# Substitutions in a nanobody against a Comamonas HNH domain-containing protein

A tryptophan in a proline-rich loop marked the binding site on the target, an HNH domain-containing protein from Comamonas (the sequence may be a single domain). The binder was a nanobody, numbered here sequentially along its chain. Structures and outcomes alike came from computation, with no assay behind them.

Target sequence: MYPLQTLRKSAFKAQNGCCFYCSLPMWENNDQAAFACRFKIPKKLTPWCQSTAEHLRAQQDGGKDVRENIAAACRFCNTKRHQGRTDRAPSPEQYRARIQRLVAQGKWHPALPALTASGWPSPMRLTHRR

Starting nanobody: QVQLQESGGGLVQAGGSLRLSCAAAGRTFLIYVMGWFRQAPGKEREFVGTMILVLRRTYYADSVKGRFIISRDNAKNTVYLQMNSLKPEDTAVYYCAASTKFSDLPEDYDYWGQGTQVTVSS

Predicted structure:
């Protein structure tokens, strides 16, 4: 088992399967088809929901493969954070705040419209236990 | 680890308003919802309302719908409970709680504040 994959899986579990940045549900390993079915997401969009290992401090800036530096982030958020090679990339906290603001407006993630149309987030029956 | 701190409790006359704050610190990316519970003496903790943080979607107990509003600061891990049209039966210790689960059950909340007293006089 490779240490980075182990760190990603641990972060995924700790985050209840939701992206560090956008908080949308992700899939990992062989769960892509079940994920697409559960959330009624078009198959072509599900790659954007794949869990990835996110270095909070980038490797090029000396970030290490350690638990405190690895989060689980969806492929869309991870890819967009690392597009555009600039010297002044936003901090993870600034990026997260911006992304969550956009998601609250119904924007950002390509899968968000399908997720919301599927009834996500589905409440755990707020007053029921059966 | 997440730490929650409530503030803003106090004494208010019936029909009045009060705003509670709850600040989250620590590994705040571990929380999906932040919500409010209350406990009057001799009673169980009662669900007041909760917010799914990223969507700013709120859910309330029937007893407070239309009177209480949960909101969130844009840049902070802080939620507020605006309590309007307060009644003596709203008197309780109010607790902020946070969870990775969307629920109205206190046992599903992993992190709790210390509580803040709200007293509504007639």
């Amino acid at each position: 088992m490779y240490p980075l994959q182990t760190l990603r899986k641990s972060a995924f579990k700790a985050q209840n399967g939701c992206c560090f940045y956008c908080s949308l549900p992700m899939w990992e390993n062989n769960d892509q088809a079940a994920f697409a079915c559960r959330f009624k997401i078009p198959k072509k969009l599900t790659p954007w929901c794949q869990s990835t290992a996110e270095h909070l401090r980038a490797q090029q800036d000396g970030g290490k493969d350690v638990r405190e530096n690895i989060a689980a982030a969806c492929r869309f958020c991870n890819t967009k954070r690392h597009q555009g090679r600039t010297d002044r990339a936003p901090s993870p906290e600034q990026y997260r705040a911006r992304i969550q603001r956009l998601v609250a407006q119904g924007k950002w993630h390509p899968a968000l419209p399908a997720l919301t149309a599927s009834g996500w987030p589905s409440p755990m029956r707020l007053t029921h236990r059966r | 680890q997440v730490q929650l701190q409530e503030s803003g409790g106090g004494l208010v006359q019936a029909g009045g308003s009060l705003r509670l704050s709850c600040a989250a610190a620590g590994r705040t990316f571990l929380i999906y919802v932040m919500g409010w519970f209350r406990q009057a003496p001799g009673k169980e903790r009662e669900f007041v309302g909760t917010m799914i943080l990223v969507l700013r979607r709120t859910y309330y107990a029937d007893s407070v719908k239309g009177r209480f509003i949960i909101s969130r600061d844009n840049a902070k891990n802080t939620v507020y409970l605006q309590m309007n049209s307060l009644k003596p039966e709203d008197t309780a210790v109010y607790y902020c709680a946070a969870s990775t689960k969307f629920s109205d059950l206190p046992e599903d909340y992993d992190y709790w504040g210390q509580g803040t007293q709200v007293t509504v006089s007639s």

That tryptophan, target W120, and neighboring P121 initially faced nanobody Y32, I52 and L55. Each trial made substitutions in the parent sequence, the best design up to that point, and was compared with it.

## Trial 1: Y32→R, L55→N, F102→L

Y32 in CDR1 lay against target W120, L55 in CDR2 against W120 and P121, and F102 in CDR3 against S122 and P123. The predicted effect of replacing them was negative. The variant could not be placed reliably, perhaps because polar groups now faced a nonpolar patch, though no substitution was isolated.

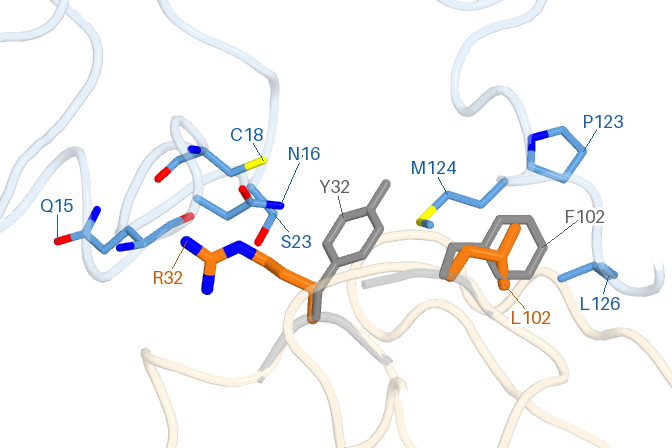
F102→L and Y32→R on the parent's pose near target Q15, C18 and P123, with old side chains gray, new ones orange and target residues blue. Only one of the repeated predictions is pictured each time, with dashes for its possible hydrogen bonds; the discussion ignores those that don't recur across predictions.

## Trial 2: T28→Y

T28 in CDR1 only grazed target R96. With tyrosine there, predicted affinity decreased. The binding position became uncertain, leaving no contacts to explain the result in this background.

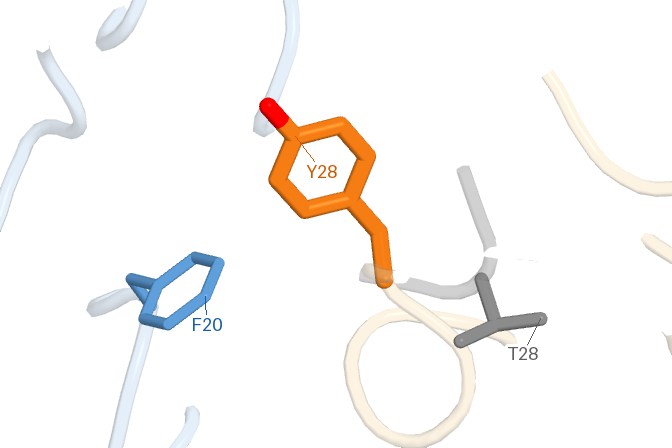
T28→Y laid onto the parent's pose, near target F20.

## Trial 3: L30→Y, E107→D

L30 in CDR1 rested on target A14, while E107 in CDR3 brushed R129. The variant scored below the parent sequence and had no dependable arrangement. Tyrosine may have been too bulky against that helix, but the shortened acid could also have contributed.

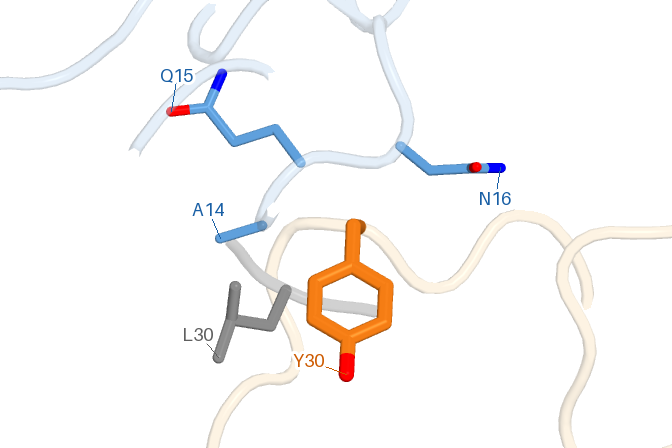
L30→Y beside target A14, Q15 and N16.

## Trial 4: F29→L, I52→M

F29 in CDR1 covered target Q15 and F20, and I52 in CDR2 met P121. Predicted affinity was lower, and the modelled complex was unreliable. Both replacements were hydrophobic, so shape may have mattered more than greasiness.

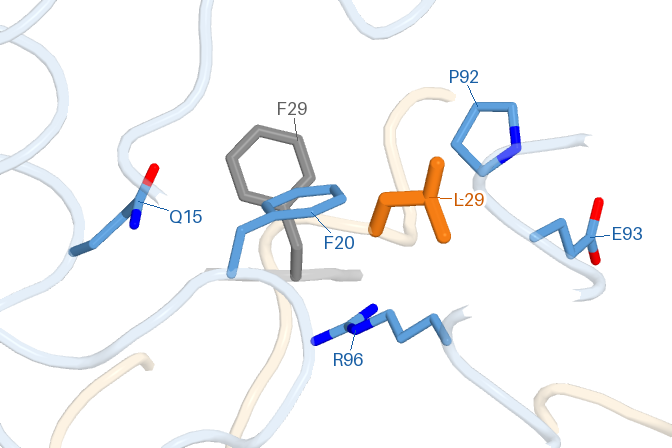
F29→L near target Q15, F20 and R96.

## Trial 5: E107→A

E107 in CDR3 had only a marginal contact with target R129. Removing its charge left predicted affinity about the same. Alanine found no steady partner, suggesting that the acid had contributed little. The parent sequence was retained.

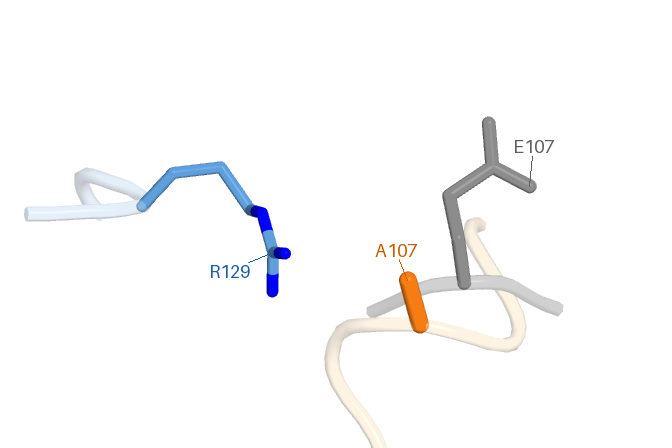
E107→A near target R129.

## Trial 6: F29→L

This time F29, which touched target Q15 and F20, was replaced alone. The predicted effect was negative, with no well-defined placement. Leucine probably lacked the broad, flat face that an aromatic ring offered these residues, which could also account for trial 4.

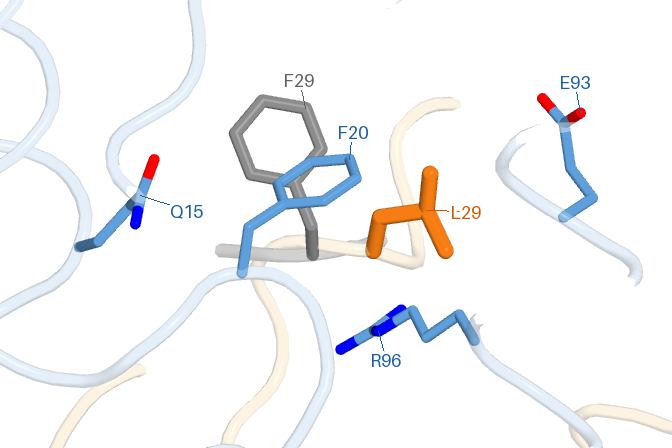
F29→L beside target Q15, F20, E93 and R96.

## Trial 7: V54→L, K101→R, F102→N

V54 in CDR2 nestled among target S23, Q100 and V103. In CDR3, K101 had no consistent partner and F102 lay on S122 and P123. Predicted affinity decreased, and the docking was uncertain. Crowding at 54 or lost nonpolar surface at 102 was plausible, but neither was tested separately.

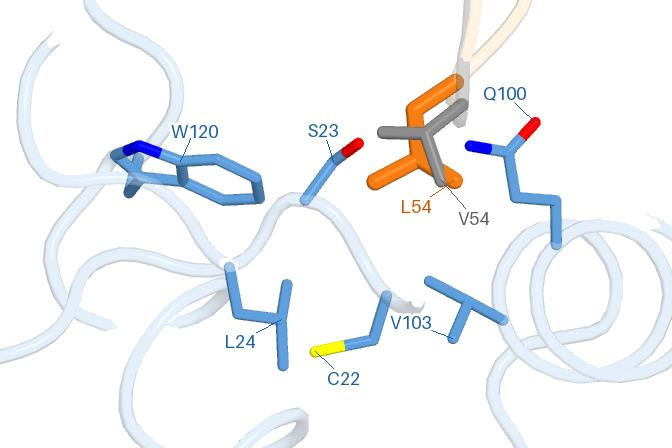
V54→L among target S23, Q100, V103 and W120.

## Trial 8: R56→Y

R56 in CDR2 made glancing contact with target A104. The tyrosine variant scored below the parent sequence. No trustworthy complex emerged, and so light an original contact did not explain the loss.

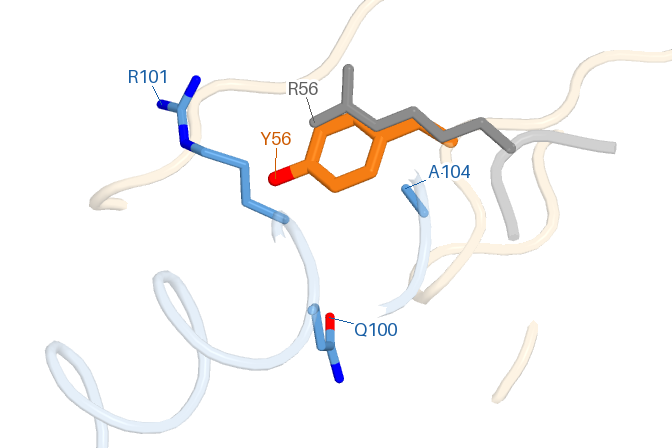
R56→Y near target Q100, R101 and A104.

## Trial 9: R56→G

The same arginine, at the edge of target A104, lost its side chain entirely. Predicted affinity was lower, again without a reliable placement. Since neither a ring nor glycine could stand in, arginine's charge or its influence on the loop may have mattered.

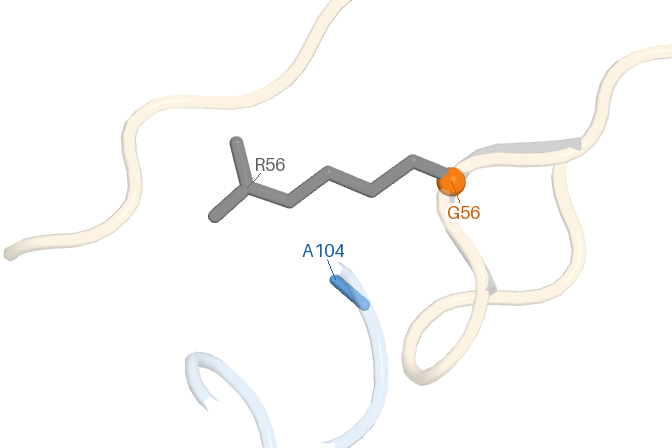
R56→G beside target A104.

## Trial 10: D104→E, L105→F

In CDR3, D104 leaned on target L126 and L105 skimmed it. The predicted effect was neutral, so the parent sequence stayed. E104 reached target M124 and F105 lay along R125, apparently exchanging one set of loop contacts for a comparable one.

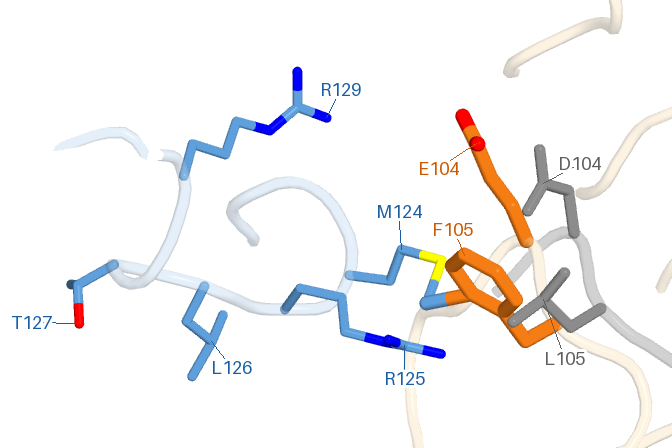
D104→E and L105→F along target M124, R125 and L126.

## Trial 11: F29→W, S103→Y, E107→A

F29 sat against target Q15 and F20, while in CDR3 S103 brushed L126 and E107 brushed R129. Predicted affinity increased greatly, and this variant became the parent sequence.

The nanobody shifted on the target. W29 stayed against F20, Y103 reached G17, P25 and F39, and A107 grazed R125 and L126. Nanobody Y32 gained a hydrogen bond to the target Q15 backbone and contact with C18, L30 moved from A14 to Q15, and F102 left P123. Because E107→A alone had been neutral, the added aromatic surface was the likelier cause, although the credit could not be divided between W29 and Y103.

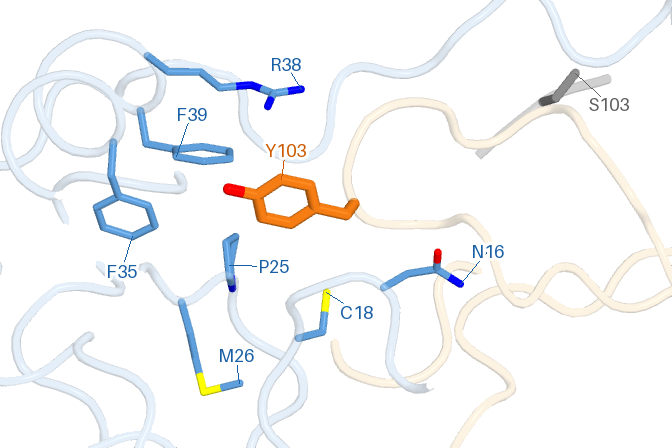
S103→Y near target P25, R38 and F39, with the old binder laid onto the new pose.

## Trial 12: Y32→F, R57→Y, Y109→L

Y32 hydrogen-bonded to the target Q15 backbone and touched C18 and S23. R57 in CDR2 skirted T116, W120 and P121, and Y109 in CDR3 skirted L126. The variant scored far below the parent sequence.

F32 kept only C18, Y57 settled on P121, and L109 had no lasting contact. Nanobody V54 moved toward target W120, losing Q100, V103 and a backbone hydrogen bond with A104, while L55 picked up V103. Lost polarity at 32 or the CDR2 rearrangement may have contributed, but the causes were not separable.

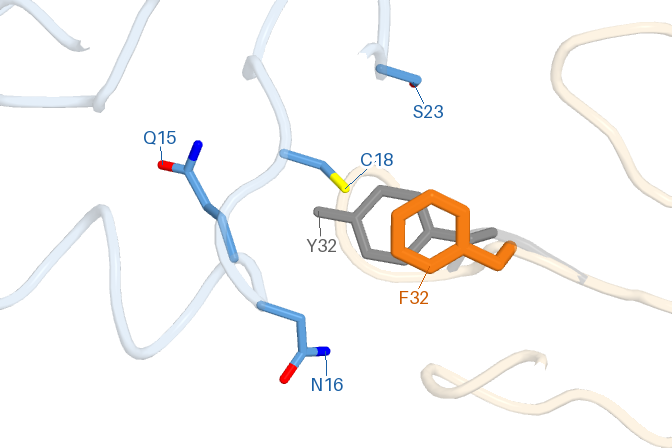
Y32→F beside target Q15, C18 and S23.

## Trial 13: R27→S, L30→Q

In CDR1, R27 lightly touched target A14 and L30 lay against Q15. Predicted affinity decreased. S27 had no regular partner, and Q30 hydrogen-bonded to the A14 backbone. Nanobody framework residue R72 lost its hydrogen bond to target Q100, along with its proximity to like-charged R96. The new bond may not have repaid the loss of leucine's nonpolar contact, though R27→S could share responsibility.

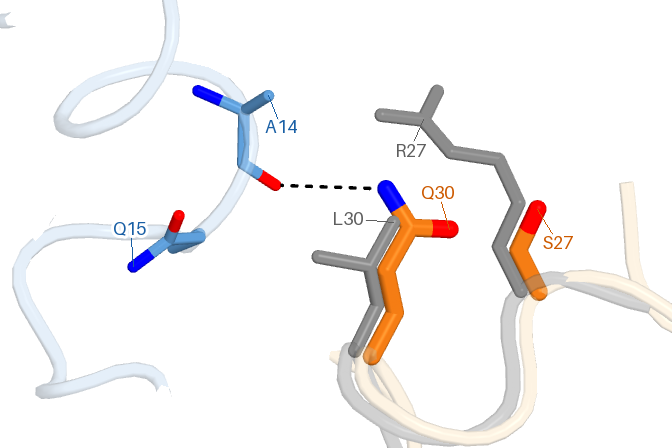
L30→Q and R27→S beside target A14 and Q15.

## Trial 14: F102→L, Y103→S

In CDR3, F102 contacted target C18, W120 and P121, and Y103 contacted G17, P25 and F39. The predicted effect was strongly negative.

The nanobody shifted, leaving L102 against M124 and L126 and S103 scarcely reaching them. Nanobody Y32 gave up target Q15, C18 and S23 for W120, while L30 returned to A14 and T100 to N16. This resembled the starting arrangement, suggesting that Y103 had supported the newer one, although F102 changed too.

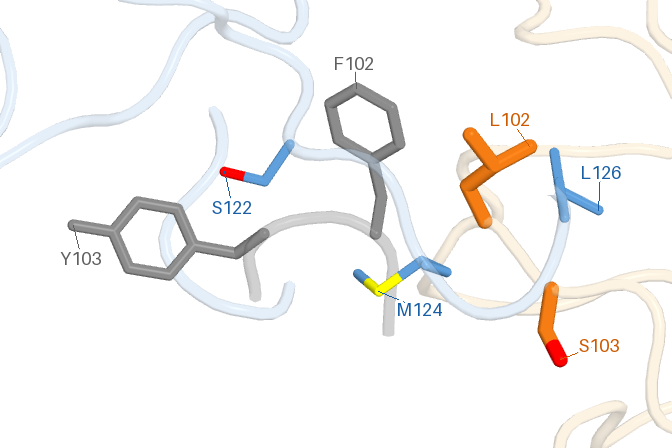
Y103→S and F102→L near target S122, M124 and L126, with the old binder laid onto the new pose.

## Trial 15: P106→W

P106 in CDR3 rested against target L126. Predicted affinity was essentially unchanged, and the substitution was not kept. W106 retained L126 and hydrogen-bonded to the S122 backbone, while nanobody R72 moved away from target Q100 and R96. Gains and losses may have cancelled.

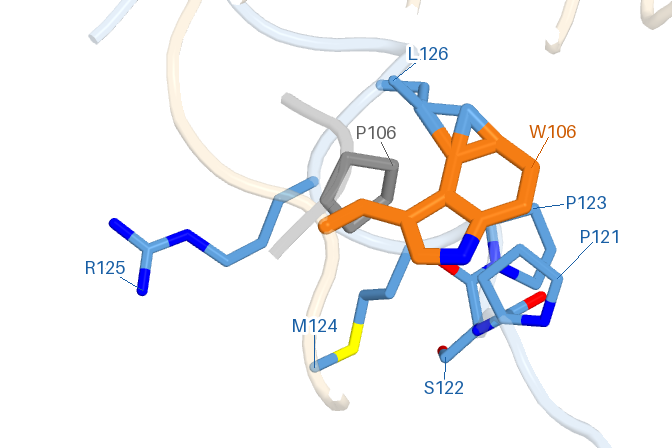
P106→W along target S122, P123, M124 and L126.

## Trial 16: Y32→H

Y32 in CDR1 bonded to the target Q15 backbone and lay against C18 and S23. With histidine, predicted affinity was higher, and the substitution entered the parent sequence.

H32 kept only the C18 contact, and a salt bridge between nanobody D104 and target R38 disappeared, so contacts did not explain the gain. A compact polar ring may simply have fitted better. The result also argued against blaming trial 12 on the missing Q15 bond alone.

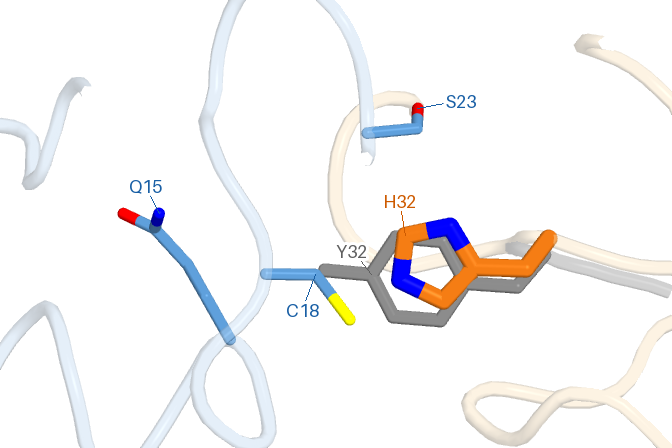
Y32→H beside target Q15, C18 and S23.

## Trial 17: W29→F, L55→R

W29 in CDR1 touched target Q15, F20 and R96, and L55 in CDR2 touched P121. Predicted affinity decreased sharply.

F29 kept the same partners. R55 lay against V103 and P121 and hydrogen-bonded to T116 and the V103 backbone, while nanobody V54 traded target Q100 and its A104 backbone bond for W120. Burying a charge on a nonpolar patch may have cost more than the new bonds returned, or the smaller ring at 29 may have covered less surface.

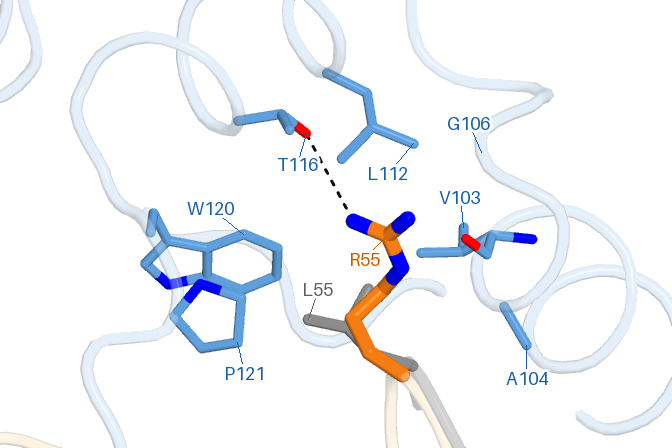
L55→R among target V103, T116, W120 and P121.

## Trial 18: T28→Y, F102→P

T28 in CDR1 just reached target R96, and F102 in CDR3 lay against C18, W120 and P121. The variant scored above the parent sequence, and both substitutions were kept.

Y28 rested against R96, and P102 against N16 and C18. Nanobody L30 regained target A14, while V54 lost Q100 and its backbone bond with A104. Tyrosine can lie flat along arginine, and proline may have stiffened CDR3. T28→Y alone had been unfavorable in trial 2, so either it depended on the changed background or proline supplied the gain.

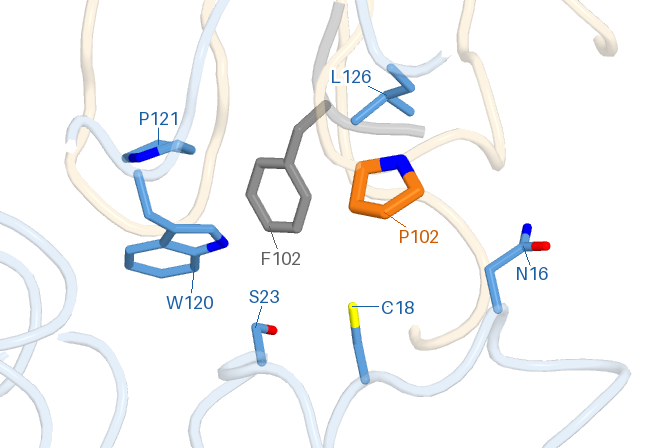
F102→P near target N16, C18, W120 and P121.

## The resulting design

The best design carried T28→Y, F29→W, Y32→H, F102→P, S103→Y and E107→A. Its predicted affinity was far higher than the start's, and its interface was modelled with confidence.

Final nanobody: QVQLQESGGGLVQAGGSLRLSCAAAGRYWLIHVMGWFRQAPGKEREFVGTMILVLRRTYYADSVKGRFIISRDNAKNTVYLQMNSLKPEDTAVYYCAASTKPYDLPADYDYWGQGTQVTVSS

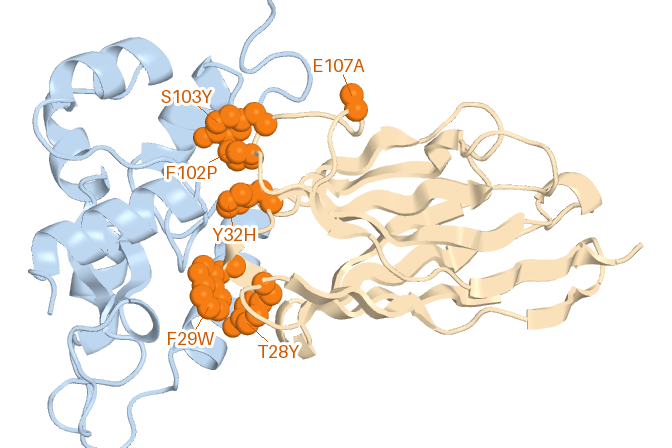
The whole final complex, with the target pale blue, the nanobody pale orange and side chains differing from the start as orange spheres.

## What the predictions favored

In CDR1, the predictions favored a large aromatic at 29 against target Q15 and F20, leucine at 30 against A14 and Q15, and histidine at 32 against C18. In the final model, H32 also hydrogen-bonded to the Q15 backbone. Tyrosine at 28 suited target R96 only in the later background.

In CDR2, the favored designs kept aliphatic I52, V54 and L55 around target S23, V103, W120 and P121. R56 lay against A104, R57 bonded to the P121 backbone, and framework R72 bonded to Q100.

In CDR3, the preferred combination was proline at 102 against target N16 and C18 and tyrosine at 103, which ended up against W120 and L126. Nanobody T100 added a backbone hydrogen bond to target N16. The substitutions tried at 104 to 106, and alanine at 107, made little difference.

The clearest substitutions to avoid were leucine at 29 and tyrosine or glycine at 56. Polar residues at 30 or 55, and serine at 103 once tyrosine was in place, were also disfavored, though only alongside other changes. Extra hydrogen bonds did not reliably raise predicted affinity, and well-fitted rings and nonpolar surfaces appeared to matter more.